The target is ribonuclease VapC, the toxin of a toxin–antitoxin system. The site addressed here was a mainly helical surface with adjoining loops, and the binder was an 89-residue helical minibinder.

Target sequence: MILADTSVWIDHFRQVDAELRTIIEHDRLLCHPAVVGELALGSLRDRERVITFLAAQRQAFVATHDEVMTMIDRHGIFSMGIGYTDAHLLASILLDRRAALWTKDKRLQAAAEKAGASLHKPAHPRN

Starting binder sequence: GEEELDRKMGEVVREIREESRSESSTKEKYEELDRRFVGLLRELIEEKRKAGEMYTNPVLKKWVRIAYLLGFVSKYFTEEERAELREVA

Predicted starting complex, target first:
């Protein structure tokens, strides 16, 4: 299962990502409510259809706020330039060891490595 | 029992978080706290296994989730144990 962050989705809406399409078609997509929330605050073409589609996908396990704070403290993943949504994504990956995070943000990649959260390696890095 | 184990594990997590912030922390103190948590978790697992509640007990689920988030499952549990714990979380 592949959990794509907000940046991957935004790029996909600008120019279709063939790998993300394949992940969706093969039922490997994992969505996080926080990512859907961030997308919902943006400017989406066909907003209702997009939000309905994402909400219907398999949803990630969601950590509580206290669980996220415990993870942040334990792994020292503060002052690395990641946001609270990013920390929630890392917690979801740690709770589901069969999932991997797809992000283009090098800071989030570094935090994932430090916390021991699995990263998805895209087949086409430019896409 | 469950209530006592739940309380003790909460106390250990608070100590782990405090130690993670301390400039005077030592490797020995850090590892001692890890092992205390894992020891308590193993007691809770055994208690719930005997009761047939491994996959339905919310307190065990809570502490297994915390063990994952702290990195303890990968560090202190075997592959066989990890497979079992995955089904609890």

Every structure and binding outcome described here was computed, not measured. Each variant was made from the best design up to that point, called the parent, and compared with it. All changes were in the binder.

R65P replaced a helix 3 arginine that hydrogen-bonded to the target's V62 backbone, formed a salt bridge with its E67 and lay against its L95. The variant was predicted to bind far less strongly than the parent. It could not be placed reliably on the target. Proline cannot supply arginine's polar contacts and probably also disturbed the helix.

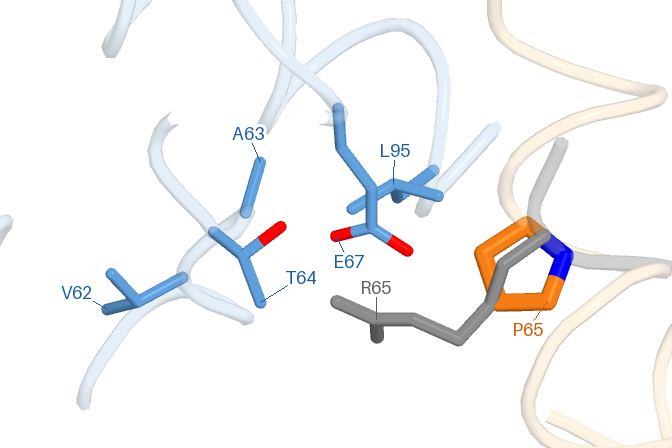
R65P laid onto the parent's pose near target V62, E67 and L95, with the old side chain gray, the new one orange and target residues blue. These views use one predicted model apiece and draw its polar contacts as dashes; only those that persist from model to model count as bonds in the text.

R86F changed a helix 5 arginine that sat near the like charge of target R98. According to the model, this likely had no effect on binding, and the parent was kept. Phenylalanine rested against target R97 and R98, apparently gaining little beside these charged residues.

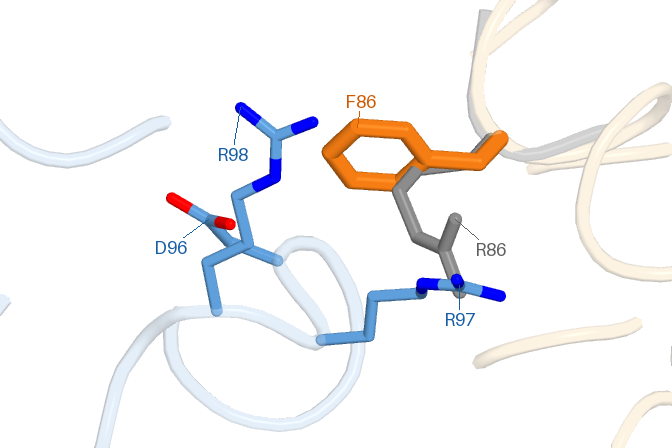
R86F beside target D96, R97 and R98.

R86Q put glutamine in place of the same arginine near target R98. Predicted affinity rose, and this variant became the parent. Glutamine hydrogen-bonded to the backbone of target L95 and R97 and leaned on R97. Since phenylalanine had also removed the charge, these hydrogen bonds were a likelier explanation than relief of repulsion alone.

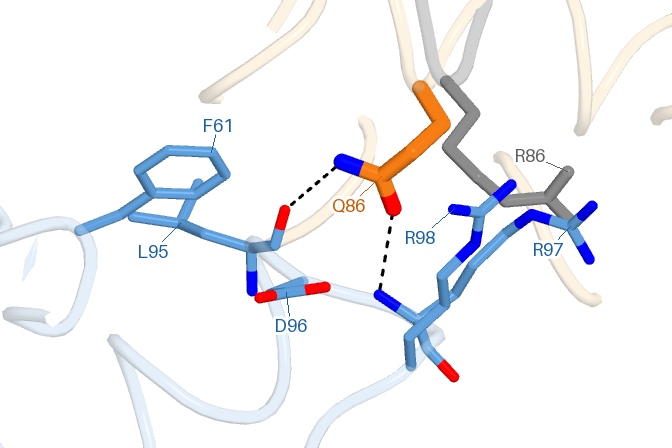
R86Q with target L95, D96, R97 and R98.

Y68K/S74E altered a helix 3 tyrosine lying against target L94 and L95 and a helix 4 serine with no persistent target contact. The variant was computed to bind more strongly and became the parent. Binder K68 hydrogen-bonded to the target's L95 backbone, while binder Q86 lost that bond. Binder E74 formed a salt bridge with target R97, which binder R82 now also contacted. Either change could have supplied the gain.

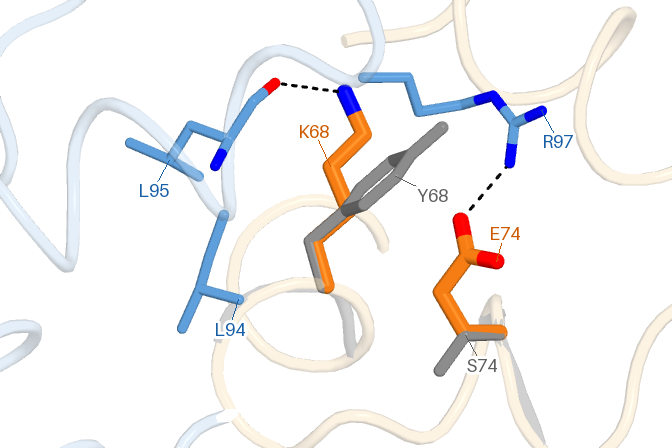
Y68K/S74E with target L94, L95 and R97.

R82K exchanged a helix 5 arginine that touched target R97 despite their like charges. The model indicated no likely effect on binding, so the parent stayed. Lysine still lay against target R97, consistent with a swap between long, positive side chains.

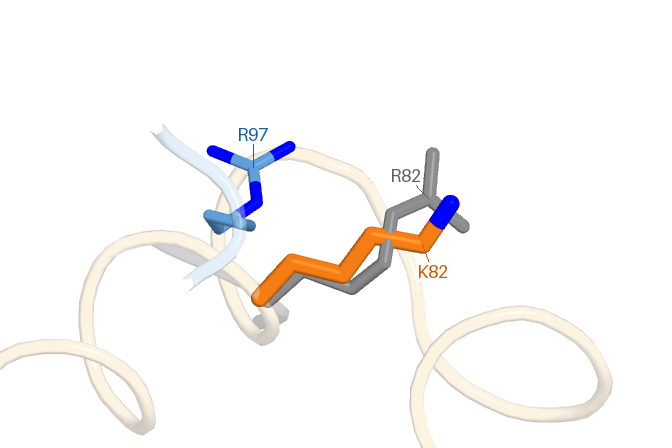
R82K beside target R97.

L70G/F72L changed residues in helices 3 and 4 that both rested on target R74. Predicted affinity fell, and the pair was dropped. Both replacements only grazed target R74, binder R17 lost contact with target M69 and T70, and binder K68 lost its hydrogen bond. Reduced packing or glycine's flexibility may have been responsible, but the changes were not separated.

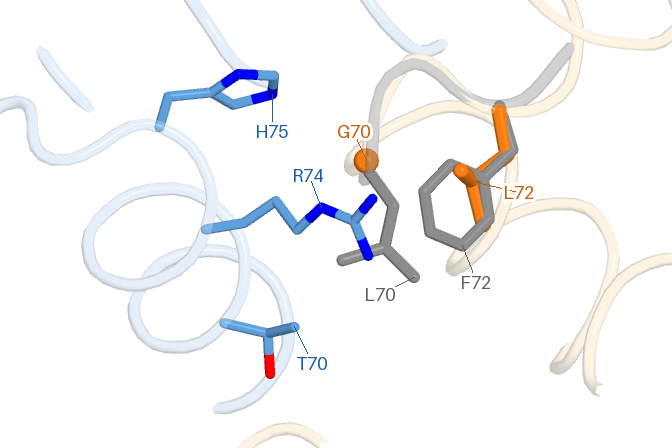
L70G/F72L near target T70, R74 and H75.

D34F replaced a helix 2 aspartate that formed a salt bridge with target R74. The variant was predicted to bind about as strongly as the parent and was not kept. Phenylalanine lay against target R74, perhaps compensating for the lost charge pair.

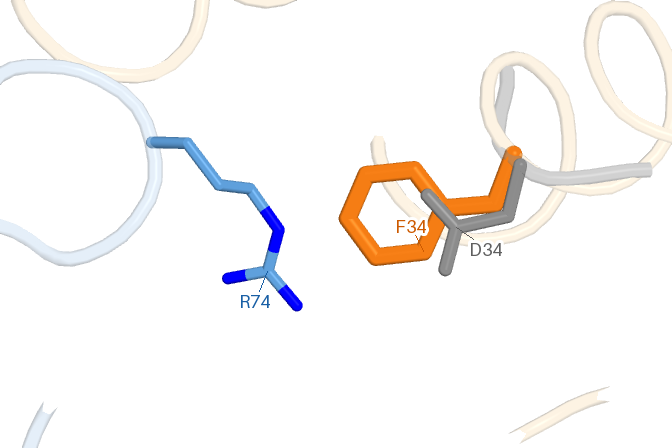
D34F beside target R74.

A89I enlarged the binder's C-terminal alanine, which only brushed target F61. By the model's account, this likely enhanced binding, and the variant became the parent. Isoleucine settled against target F61 and L95, probably covering a hydrophobic patch that alanine was too small to fill. Binder I66 also met target E67, and the hydrogen bond to the target's L95 backbone passed from binder K68 back to Q86.

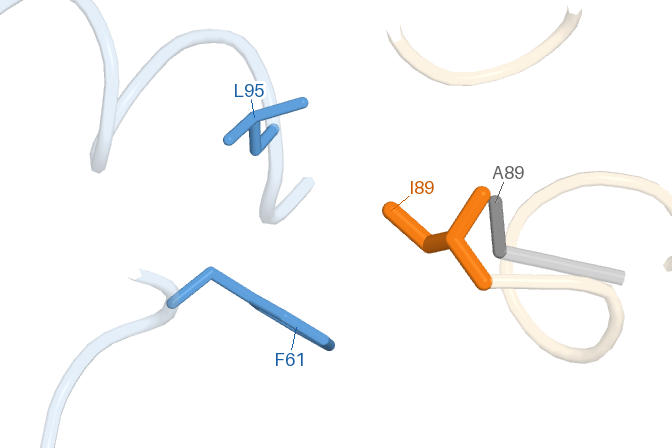
A89I with target F61 and L95.

A83D/I89W changed a helix 5 alanine at the edge of target R97 and the isoleucine on target F61 and L95. Computed affinity fell sharply, and the parent was retained. Binder D83 formed a salt bridge with target R97, but W89 contacted target F61 without L95. Among other shifts, binder L69 lost target L94 and binder R17 lost its salt bridge to target D66. Tryptophan's bulk may have unsettled the interface, although the aspartate could also have contributed.

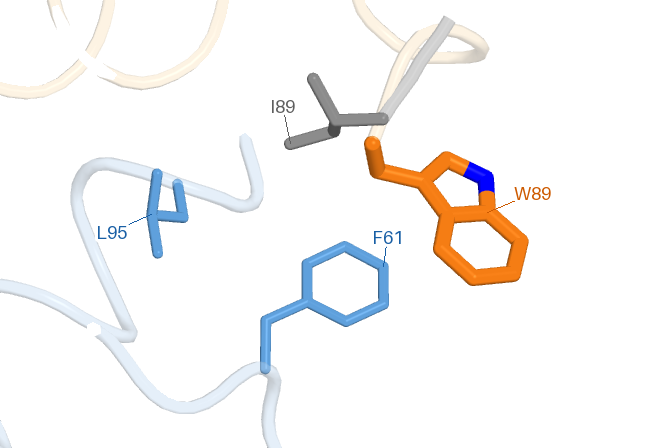
The I89W change with target F61 and L95.

R82Q replaced an arginine that, in this parent, scarcely reached target R97. The variant was expected to bind about as strongly as the parent, which was kept. Glutamine's contact was equally marginal, suggesting, as lysine had, that this position mattered little.

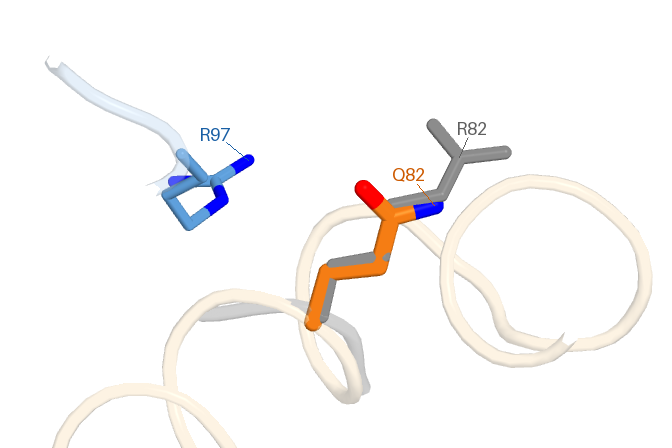
R82Q near target R97.

R17N/S20N altered helix 1. Binder R17 formed salt bridges with target D66 and D73 and lay across M69 and T70, while binder S20 hydrogen-bonded to the target's D73 backbone. The model suggested diminished binding, and the pair was discarded. Binder N17 merely skimmed target T70, and N20 touched target D73 and R74 without the hydrogen bond. Losing arginine's reach and charge was a plausible cause, though its share was not isolated.

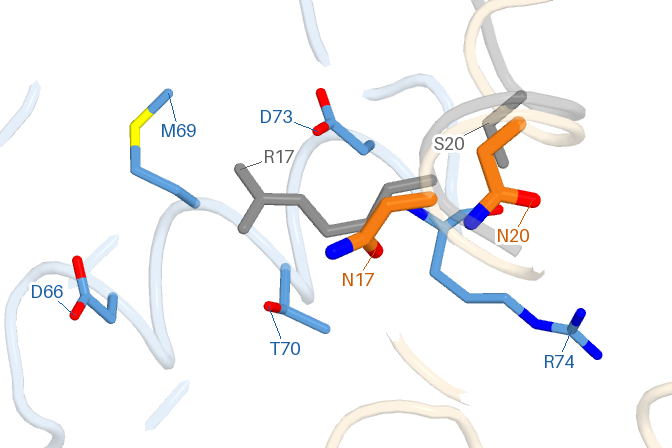
R17N/S20N with target D66, M69, T70, D73 and R74.

A83E introduced glutamate at the alanine bordering target R97. Predicted affinity stayed level, leaving the parent in place. Glutamate hardly touched target R97 and formed no salt bridge, suggesting that a nearby opposite charge was not enough.

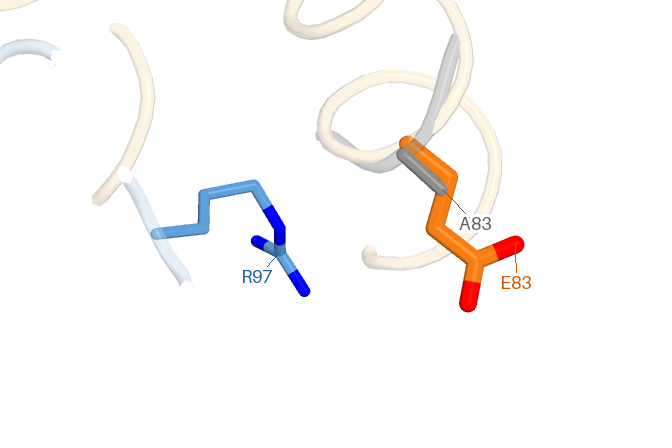
A83E near target R97.

R65V replaced the arginine that engaged the target's V62 backbone, E67 and L95. The variant was modelled as binding less strongly and was not carried forward. Valine still touched target E67 and L95 but made neither the hydrogen bond nor the salt bridge, and binder R17 lost its pairing with target D66. Together with R65P, this suggested that the position needed arginine's polar contacts as well as packing.

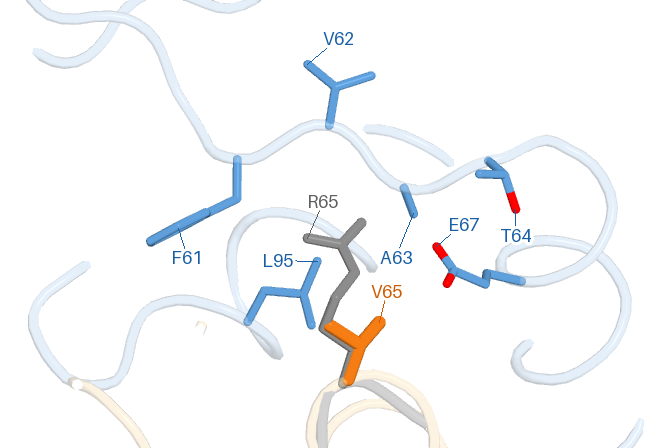
R65V with target V62, E67 and L95.

L69P/F72I changed a helix 3 leucine nestled among target E67, M71, A91, L94 and L95, and a phenylalanine now only grazing target R74. In the model, binding likely diminished, so the parent stood. Proline kept the backbone hydrogen bond to target H75 but packed against only M71 and L95, while binder I72 remained peripheral. Binder S20 also lost its hydrogen bond. A less fully occupied pocket was a likely cause, though neither change was tested alone.

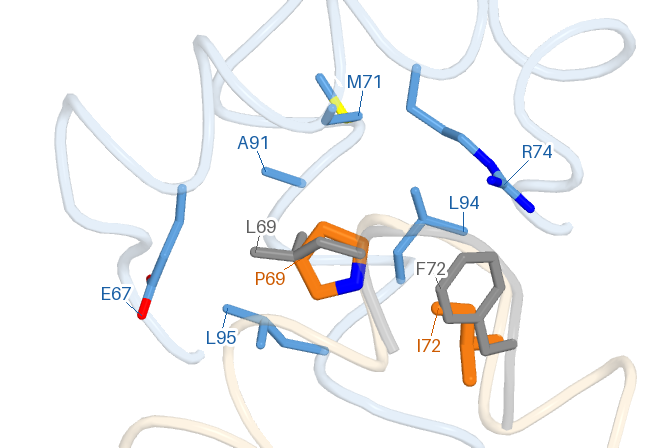
L69P/F72I with target E67, M71, R74, A91, L94 and L95.

K68S shortened the lysine resting on target L95. Computed affinity held level, and the change was not adopted. Serine also contacted target L95, so lysine's length and charge appeared dispensable in this parent.

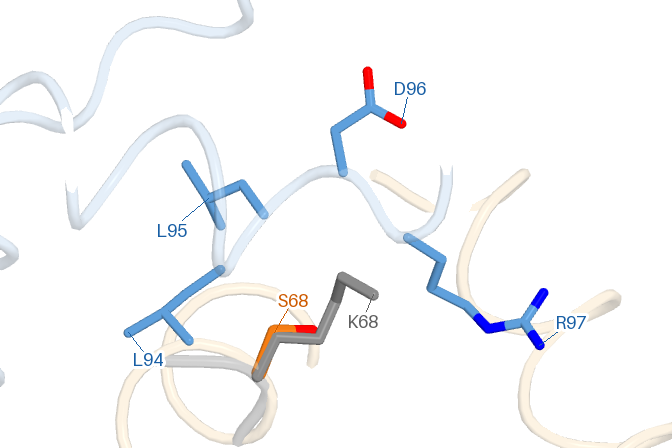
K68S near target L94, L95, D96 and R97.

V13L/L70I changed a helix 1 valine that brushed target T70 and the leucine against target R74. The variant was predicted to bind about as strongly as the parent and was set aside. Binder L13 now lay against target T70, and I70 kept the contact with target R74. Contacts lost by binder S20, D34 and I66 may have offset any gain.

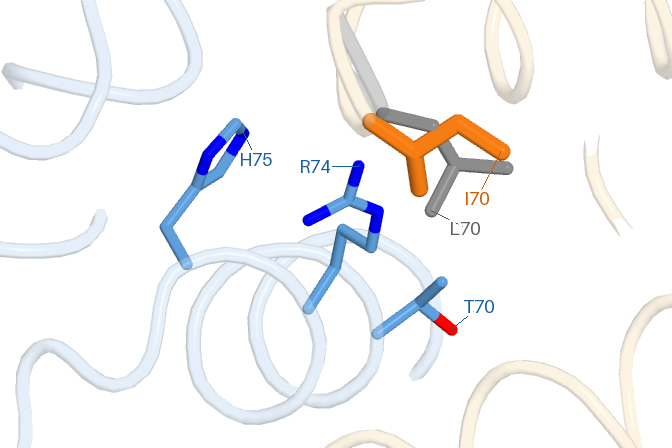
The L70I change with target T70, R74 and H75.

The best design overall carried Y68K/S74E/R86Q/A89I. It was predicted to bind far more strongly than the starting design, and its interface was modelled with confidence.

Final binder sequence: GEEELDRKMGEVVREIREESRSESSTKEKYEELDRRFVGLLRELIEEKRKAGEMYTNPVLKKWVRIAKLLGFVEKYFTEEERAELQEVI

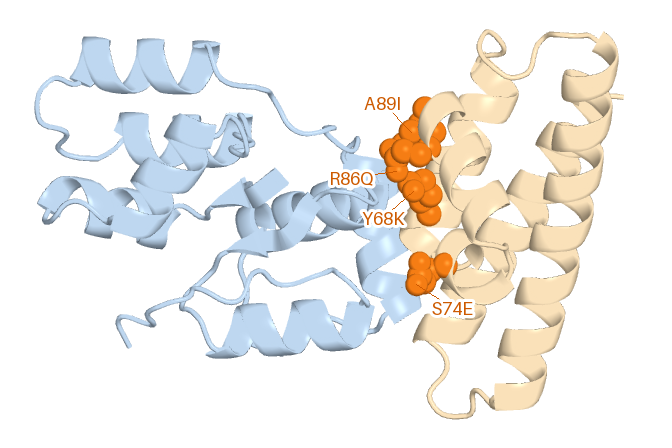
The final complex, with the target pale blue, the binder pale orange and side chains that differ from the start as orange spheres.

Overall, the predictions favored aliphatic side chains on the target's hydrophobic surface: leucine at binder position 69 among target M71, A91, L94 and L95, and isoleucine at 89 against target F61 and L95. Around these they favored polar groups that reached the target's backbone or acidic residues: arginine at 65 for target V62 and E67, glutamine at 86 for target L95 and R97, and arginine at 17 with serine at 20 for target D66 and D73. Leucine or isoleucine at 70 appeared to suit target R74.

Binder positions 34, 68, 82 and 83 tolerated the single changes tried. Y68K/S74E helped as a pair, although in the final model binder E79, rather than E74, formed the salt bridge with target R97. The predictions disfavored proline or valine at 65, as well as the paired changes that put proline or glycine in helix 3, asparagines at 17 and 20, or tryptophan at 89 alongside aspartate at 83.